Designing a minibinder for a Chitinophaga Activator of Hsp90 ATPase-like protein

This site mixes aromatic and aliphatic side chains, which favor burial, with acidic and amide groups, which need water or a polar partner. A binder has to cover the first kind without stranding the second. The target is an Activator of Hsp90 ATPase-like protein from Chitinophaga, and the binder is an 84-residue miniprotein. Every structure and binding effect described here is a computed prediction, not a measurement.

Target sequence: MRNSTYSIDIKASKHIVWDVLWDEDSYPEWTTVFSQNNHIETNSWEKGSKILFVNGNNDGMVAEIVDIRKENSISFRHLGEVMNGVEDYTTDIAKKVAGSLEAYTLEEFHGITTLTVSIDFDPEYKDYFDKTWPQALQKVKEISEL

Starting binder: MVTREEVVEAGRNFLKALAAGLQPPFFNQERNEKAFEKFYNFLKENKEEAKEVYGSEEIEKLFDLEDPKEKYYLARKIVDKVLQ

The predicted pose of the binder on its target:
């Protein structure tokens, strides 16, 4: 596993950027470069809570919220995959992604929020992430600045 | 002519391509569909070798299914079983 970071400056408050990232209306919009009709399922936005990131077929990933400071940062540890709405921790893919970290930080200074995303990944996929993450973050910026 | 090892490796490469689509932040449908199509075509072109590696009943069921989503999930299951 390697780690990469991607950052973007957004002319909006961290409150606005935080809502754009996680709101059910904007979440599927900024994530379209990755998949379609994406949504989040969780009982609680708290440290230790289980959270599912799934597309329109209910395929995706199950993770744990390992740290959250509302409007400032959130970190996820991936646990396994979700296939047709069912969590599976035993597949080869689930085992490969287990333990990888995904973290978001927001820092605001004079009306500009810097959003930084830190991603653990298999080095083979560096070119894919270097292309897709900036597109996703640009979309977060566009939505946030409307 | 493909070897047993090449058939096993095709399945491994299918799952590896899916892992790229499932890496944070999320599942990539387009990448996933392309990976499955490539693997499915490999199995069609090498039916007898595929049956020997993944099982005759499993491969026949995979080809007989009508729903692409059901084909995908079955392909995932049969490859995972072999790689365990």
């Amino acid at each position: 596993m390697r780690n990469s970071t991607y950052s973007i400056d957004i002319k909006a408050s961290k409150h606005i950027v935080w809502d754009v990232l996680w709101d059910e209306d904007s979440y599927p919009e900024w994530t379209t470069v990755f998949s379609q009709n994406n949504h989040i399922e969780t009982n609680s936005w708290e440290k230790g809570s289980k959270i599912l990131f799934v597309n329109g077929n209910n395929d995706g990933m199950v993770a744990e919220i390992v740290d959250i400071r509302k409007e400032n940062s959130i970190s996820f540890r991936h646990l396994g995959e979700v296939m047709n709405g069912v969590e599976d921790y035993t597949t080869d893919i689930a085992k490969k992604v287990a333990g990888s970290l995904e973290a978001y930080t927001l820092e605001e200074f004079h009306g500009i929020t810097t959003l930084t995303v830190s991603i653990d990944f298999d080095p083979e996929y560096k070119d894919y992430f270097d292309k897709t993450w900036p597109q996703a973050l640009q979309k977060v910026k566009e939505i946030s600045e409307l | 002519m493909v070897t047993r090892e090449e058939v096993v490796e095709a399945g491994r490469n299918f799952l590896k391509a899916l892992a790229a689509g499932l890496q944070p932040p999320f599942f990539n449908q387009e990448r996933n569909e392309k990976a499955f199509e490539k693997f499915y075509n490999f199995l069609k072109e090498n039916k007898e070798e595929a049956k020997e590696v993944y099982g005759s009943e499993e491969i026949e069921k995979l080809f007989d299914l009508e729903d692409p989503k059901e084909k995908y999930y079955l392909a995932r299951k049969i490859v995972d079983k072999v790689l365990q």

Each candidate is made from the reference, the best design so far, and compared with it. All changes are in the binder.

Problem: R31E reverses a charge in helix 2. How does the candidate rank?

Solution: It ranks about level, and the reference stays. Binder Arg31 only grazes target Tyr125 and Tyr128, and glutamate makes no lasting contact. In this pose there seems to be little to lose.

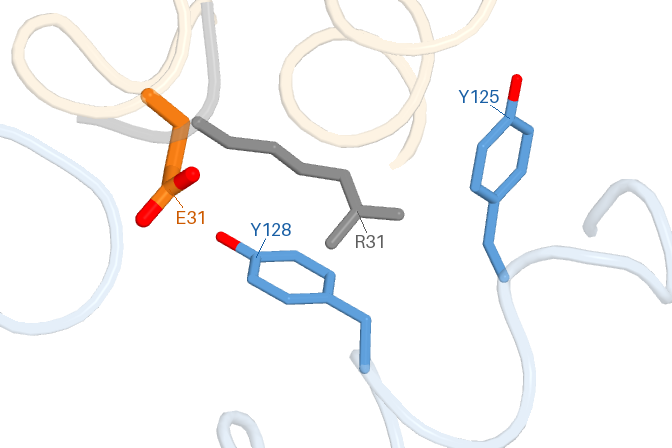
R31E near target Tyr125 and Tyr128, with the old side chain gray, the new one orange and target residues blue. Only one of the repeated predictions is pictured each time, with dashes for its possible hydrogen bonds; only those that persist from model to model count as bonds in the text.

Problem: What follows from F26L in the loop after helix 1, together with Y73Q in helix 5?

Solution: The candidate ranks lower and is dropped. In the reference, Phe26 rests on target Phe53, while Tyr73 hydrogen-bonds to target Asp59 and lies against Met83 and Asn84. Glutamine lacks that broad ring, but the candidate has no reliable pose, and neither change can be singled out.

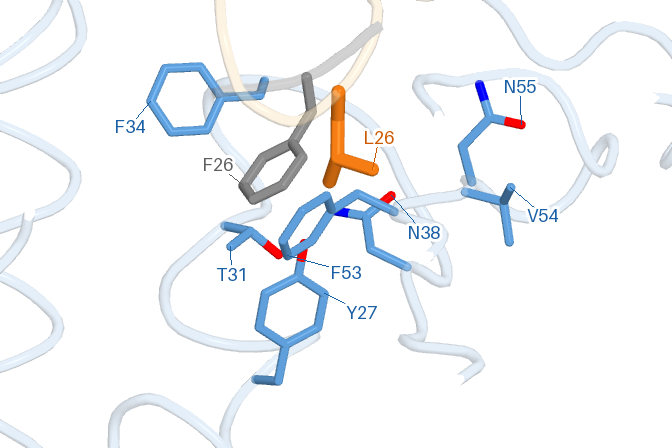
F26L with target Phe34, Asn38, Phe53 and Asn55.

Problem: F27G removes a loop side chain, and Q29E adds a charge to helix 2. What is the effect?

Solution: The ranking holds steady, so neither is kept. Phe27 covers target Asn55, Asp59 and Gly60 and makes a backbone hydrogen bond to Ser35; glycine merely brushes Phe34 and Ser35. Glu29 gains a hydrogen bond to target Asn57, which glutamine hardly reaches. The effects may cancel, or both may be small.

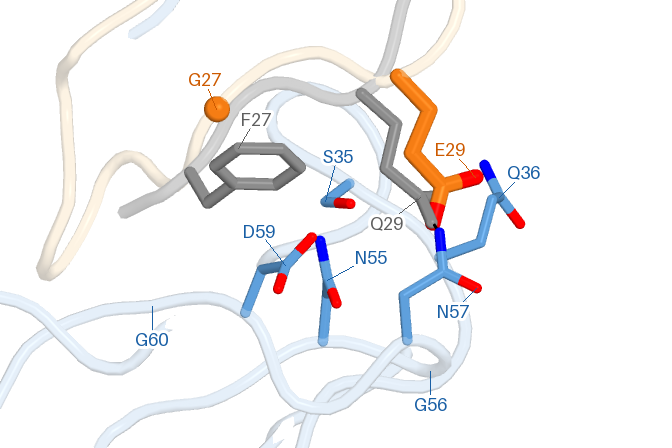
F27G and Q29E with target Ser35, Asn55, Asn57 and Asp59.

Problem: How does A20L in helix 1 fare alongside P24K in the loop?

Solution: The pair ranks lower and is discarded. Ala20 scarcely meets target Tyr125, whereas Pro24 sits against target His78 and Glu102. Losing proline could loosen the loop, but with no dependable pose and a second change present, that is conjecture.

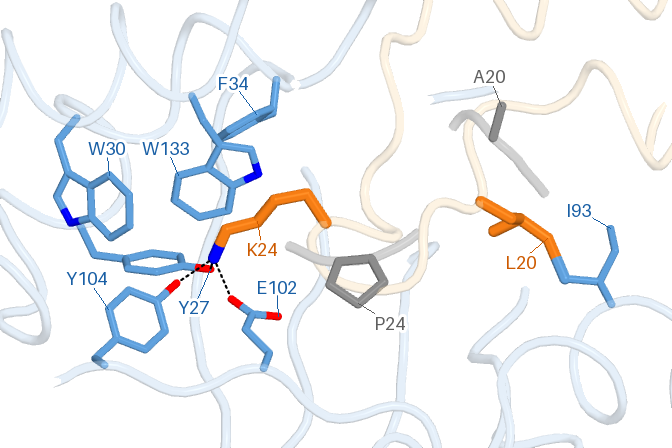
P24K and A20L with target Phe34, Ile93, Glu102 and Trp133.

Problem: K69S and D80H both alter helix 5. Where does this candidate land?

Solution: It ranks far lower and is set aside. Lys69 hydrogen-bonds to target Asn84, and Asp80 touches target Thr91 and bonds to the Asp92 backbone. Both changes could disturb these polar links, though the candidate's placement is too uncertain to tell.

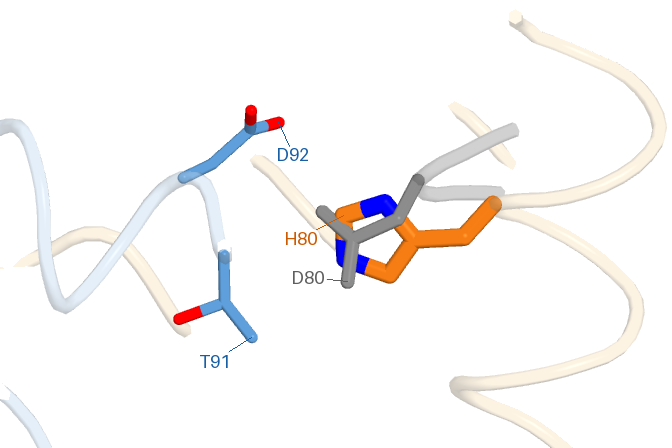
D80H with target Thr91 and Asp92.

Problem: What happens with K16F in helix 1 and F27L in the loop?

Solution: This candidate ranks lower, leaving the reference in place. Lys16 makes a backbone hydrogen bond to target Tyr125, and Phe27 lies over the target's Asn55 to Gly60 stretch. No trustworthy pose emerges, so the contacts do not explain the drop.

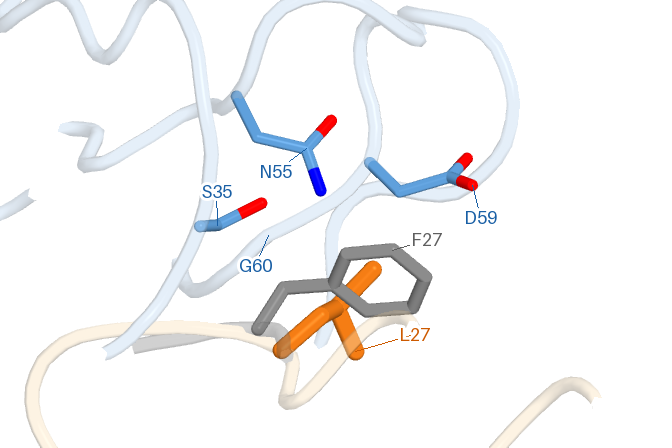
F27L with target Ser35, Asn55, Asp59 and Gly60.

Problem: A20V enlarges a small side chain in helix 1. Does the ranking move?

Solution: It stays about the same, and alanine remains. Valine packs against target Ile93 and Tyr125, where alanine only skims Tyr125. Extra nonpolar contact does not automatically improve a design.

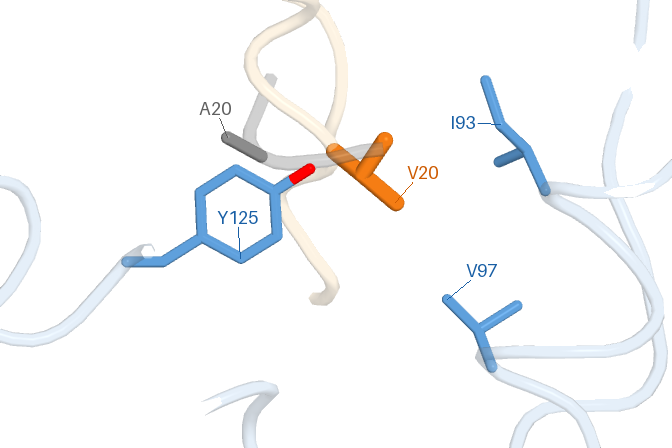
A20V with target Ile93, Val97 and Tyr125.

Problem: How do P25L in the loop and K69R in helix 5 compare with the reference?

Solution: They rank on a par with it and are not retained. Pro25 nestles against target Phe34 and Trp133, while leucine just brushes Phe53 and Met61. Arg69 keeps the bond to target Asn84 and adds packing on Asn57 and a bond to its backbone, perhaps offsetting the loss.

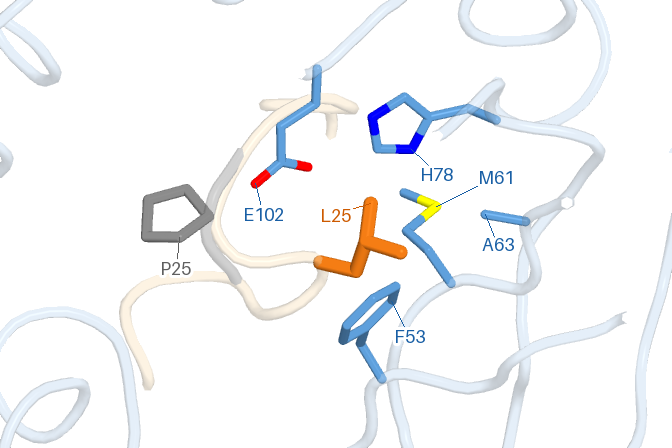
P25L with target Phe53, Met61 and His78, the old binder laid onto the new pose.

Problem: F27L is now combined with K69Q. What results?

Solution: The candidate ranks higher and becomes the reference. Leu27 keeps only the contact with target Asp59. Gln69 gives up target Asn84 to pack on Asn57 and hydrogen-bond to Asp59, neighbors that suit a neutral amide.

The pose also shifts. Binder Ala19 reaches target Ile93, Leu22 reaches Met61, and Ala20 replaces Lys16 in the backbone bond to Tyr125, while Asp80 leaves Thr91 and Asp92. Since F27L also appears in a lower-ranking pair, the credit belongs to this combination.

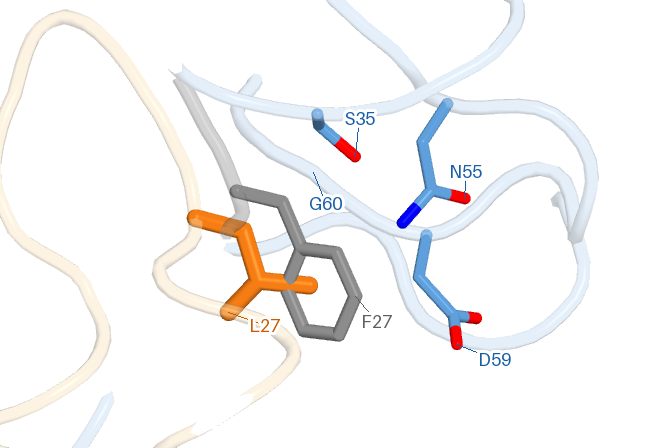
F27L with target Ser35, Asn55, Asp59 and Gly60.

Problem: What comes of adding charges with Q23E in the loop and Y73R in helix 5?

Solution: The result ranks far lower and is rejected, with no credible pose. Gln23 bonds to the backbone of target Asp122 and packs on Tyr125 and Phe129; glutamate would bring negative charge to this acidic neighborhood. Arginine would remove the Tyr73 ring from target Asp59, Met83 and Asn84. Either change could be responsible.

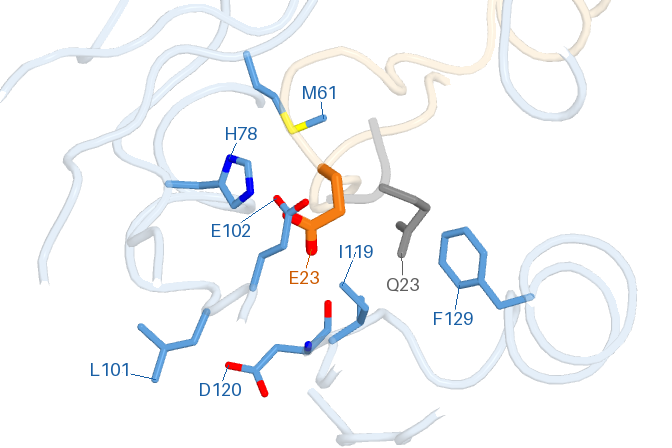
Q23E with target His78, Glu102, Asp120 and Phe129, the variant laid onto the earlier pose.

Problem: R31I puts a branched hydrocarbon in helix 2. How does it do?

Solution: It ranks far higher and is carried forward. In the shifted pose, Arg31 forms a salt bridge with target Glu124 and leans on Tyr125. Isoleucine gives up the bridge and packs on both Tyr125 and Tyr128. Covering these rings is probably worth more than a charge pair competing with water, which also fits glutamate's earlier lack of benefit.

Elsewhere, binder Ala19 gains target Lys96, Pro24 trades Met61 for Glu102, and Ala20 switches from bonding to packing on Tyr125 as Gln23 leaves that ring.

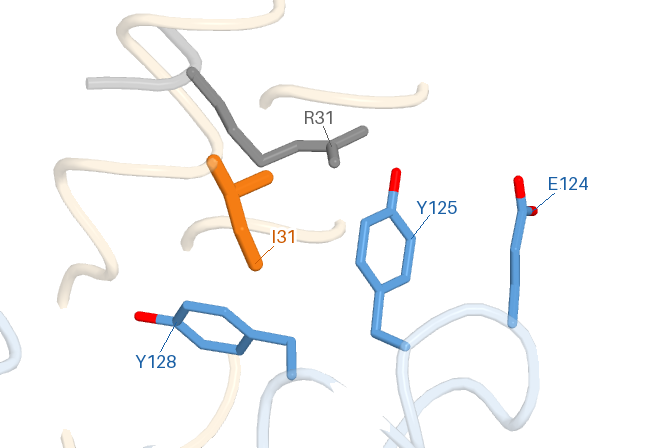
R31I with target Glu124, Tyr125 and Tyr128.

Problem: L22M places a longer, more flexible side chain in helix 1. What is the outcome?

Solution: It ranks lower, so leucine stays. Leu22 fits against target Gly60, Met61, Glu81 and Val97; methionine loses Gly60 and reaches Ile93. Binder Pro24 loses its backbone hydrogen bond to target Trp133, and Gln23 stops packing on Asp122, suggesting that the neighboring loop is nudged out of place.

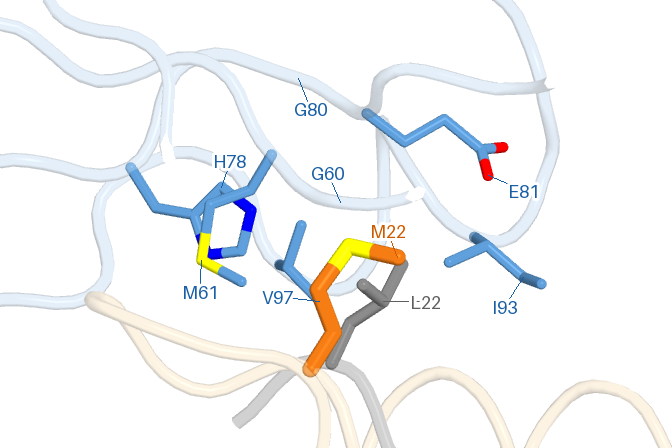
L22M with target Gly60, Met61, Glu81, Ile93 and Val97.

Problem: Where do K16N and A19M, both in helix 1, leave the design?

Solution: It ranks far lower, and both are dropped. Lys16 is barely in reach of target Lys96, and asparagine makes no stable contact. Met19 adds target Asp92 to alanine's contacts with Ile93 and Lys96, but the Pro24 bond to target Trp133 disappears again. Added bulk may displace the helix, although K16N could also contribute.

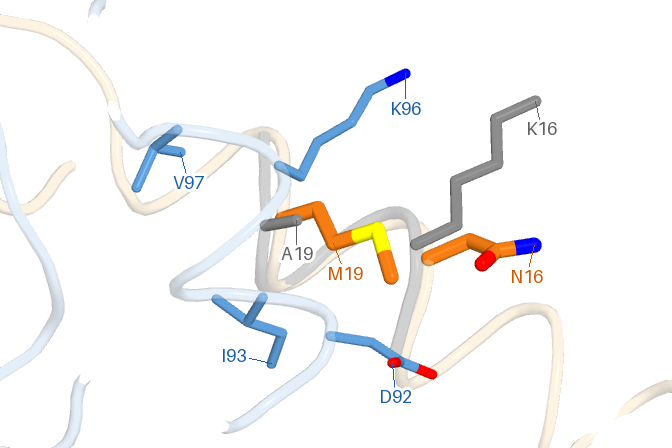
A19M and K16N with target Asp92, Ile93 and Lys96.

Problem: How does an aromatic ring fare in helix 1 with L22F?

Solution: This candidate ranks lower and is not kept. Phenylalanine retains leucine's partners and adds target Ile93, and binder Gln29 gains a bond to the target Gln36 backbone. However, Pro24 loses its bond to target Trp133, and Phe26 leaves Met61. As with methionine, a longer reach seems to unsettle the loop.

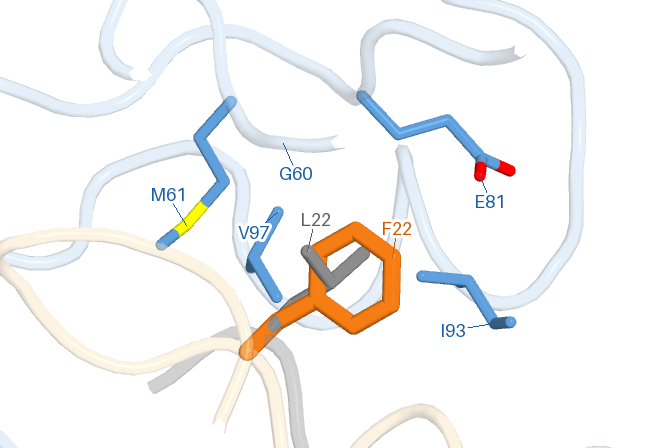
L22F with target Gly60, Met61, Glu81, Ile93 and Val97.

Problem: L18V in helix 1 and F26G in the loop both shrink side chains. What is the effect?

Solution: The pair ranks higher and becomes the reference. Val18 still touches target Ile93. Glycine surrenders the extensive packing of Phe26 on target Ser35, Asn38, Phe53, Val54, Asn55 and Met61, but binder Leu27 leaves Asp59 for Asn38 and now covers Phe53, Val54 and Asn55.

Binder Leu22 loses target Met61 and gains a backbone bond to His78, and Leu15 replaces Ala19 on Ile93. The freed space and glycine's flexibility may let the binder settle better, though neither change is tested alone.

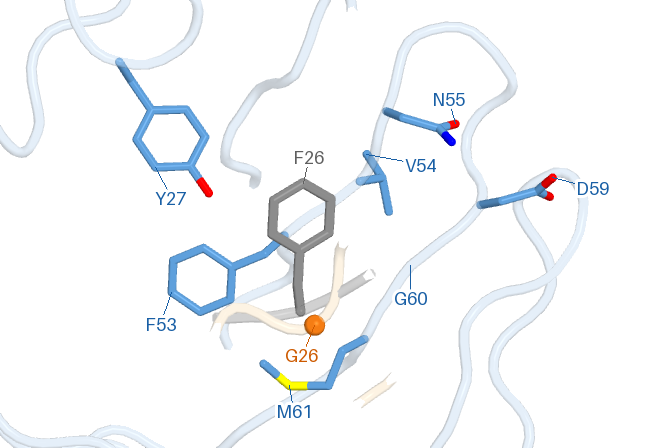
F26G with target Phe53, Val54, Asn55 and Met61.

Problem: L15S makes a helix 1 position small and polar. How does it rank?

Solution: It ties, roughly, and leucine remains. Both residues touch target Ile93, so this contact apparently does not require a large hydrophobic side chain.

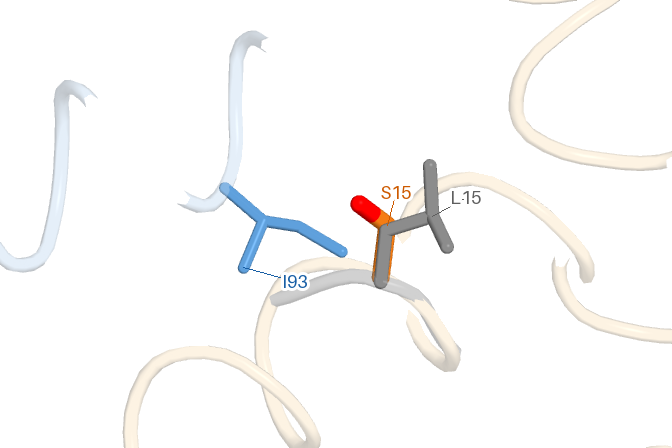
L15S with target Ile93.

Problem: What happens when L15S is paired with Q23L in the loop?

Solution: The ranking is essentially unchanged, and the reference stands. Ser15 again touches target Ile93. Leu23 keeps glutamine's packing on target Met1, Phe121, Asp122 and Phe129 but lacks its bond to the Asp122 backbone. That bond seems dispensable when a nonpolar side chain fills the space.

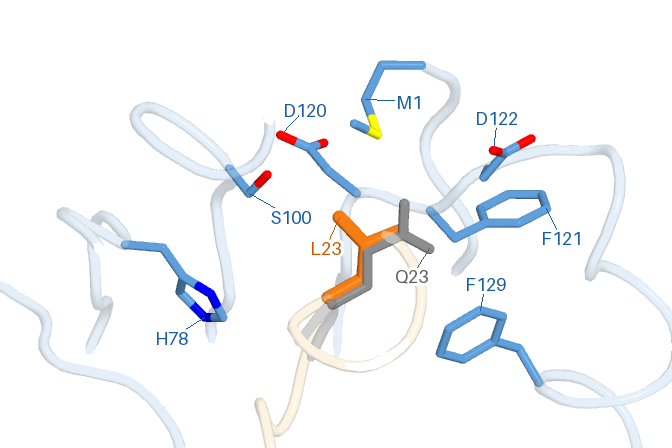
Q23L with target Met1, Phe121, Asp122 and Phe129.

The best design carries L18V, F26G, F27L, R31I and K69Q. It ranks far higher than the start, and its interface is predicted with confidence.

Final binder: MVTREEVVEAGRNFLKAVAAGLQPPGLNQEINEKAFEKFYNFLKENKEEAKEVYGSEEIEKLFDLEDPQEKYYLARKIVDKVLQ

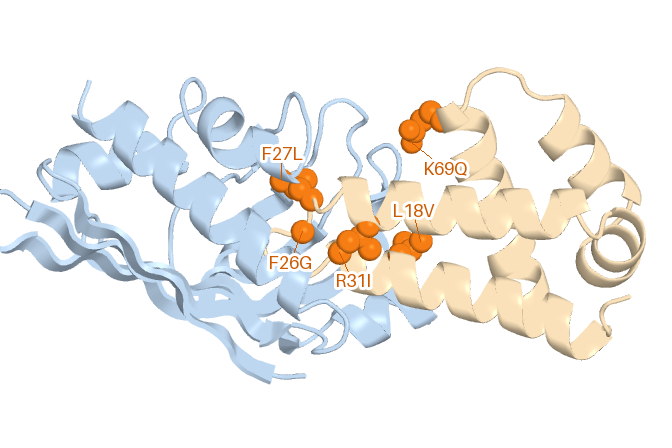
The final complex, with the target pale blue, the binder pale orange and side chains that differ from the start as orange spheres.

The predictions favor a closely fitted binder loop. Pro24 lies on target His78, Glu102 and Ile119 and bonds through its backbone to Trp133, while Pro25 meets Phe34 and Trp133. Gly26, adopted together with Val18, leaves room for Leu27 on target Phe53. Binder position 23 accepts glutamine or leucine. The clearest single gain is a nonpolar side chain, isoleucine, at binder position 31 against target Tyr125 and Tyr128.

Along helix 1, the models prefer leucine at position 22 and do well with small residues at 18 and 19, while position 15 is tolerant. In helix 5, the favored design pairs Gln69 with target Asn57 and Asp59, Tyr73 with Asp59, Met83 and Asn84, and Arg76 with Glu81 in a salt bridge.

The predictions argue against methionine or phenylalanine at binder position 22, and against bulk that comes at the cost of the bond to target Trp133. Replacing Pro24 or Tyr73, enlarging Ala19 and putting glutamate at position 23 also look risky, though that evidence comes only from paired changes.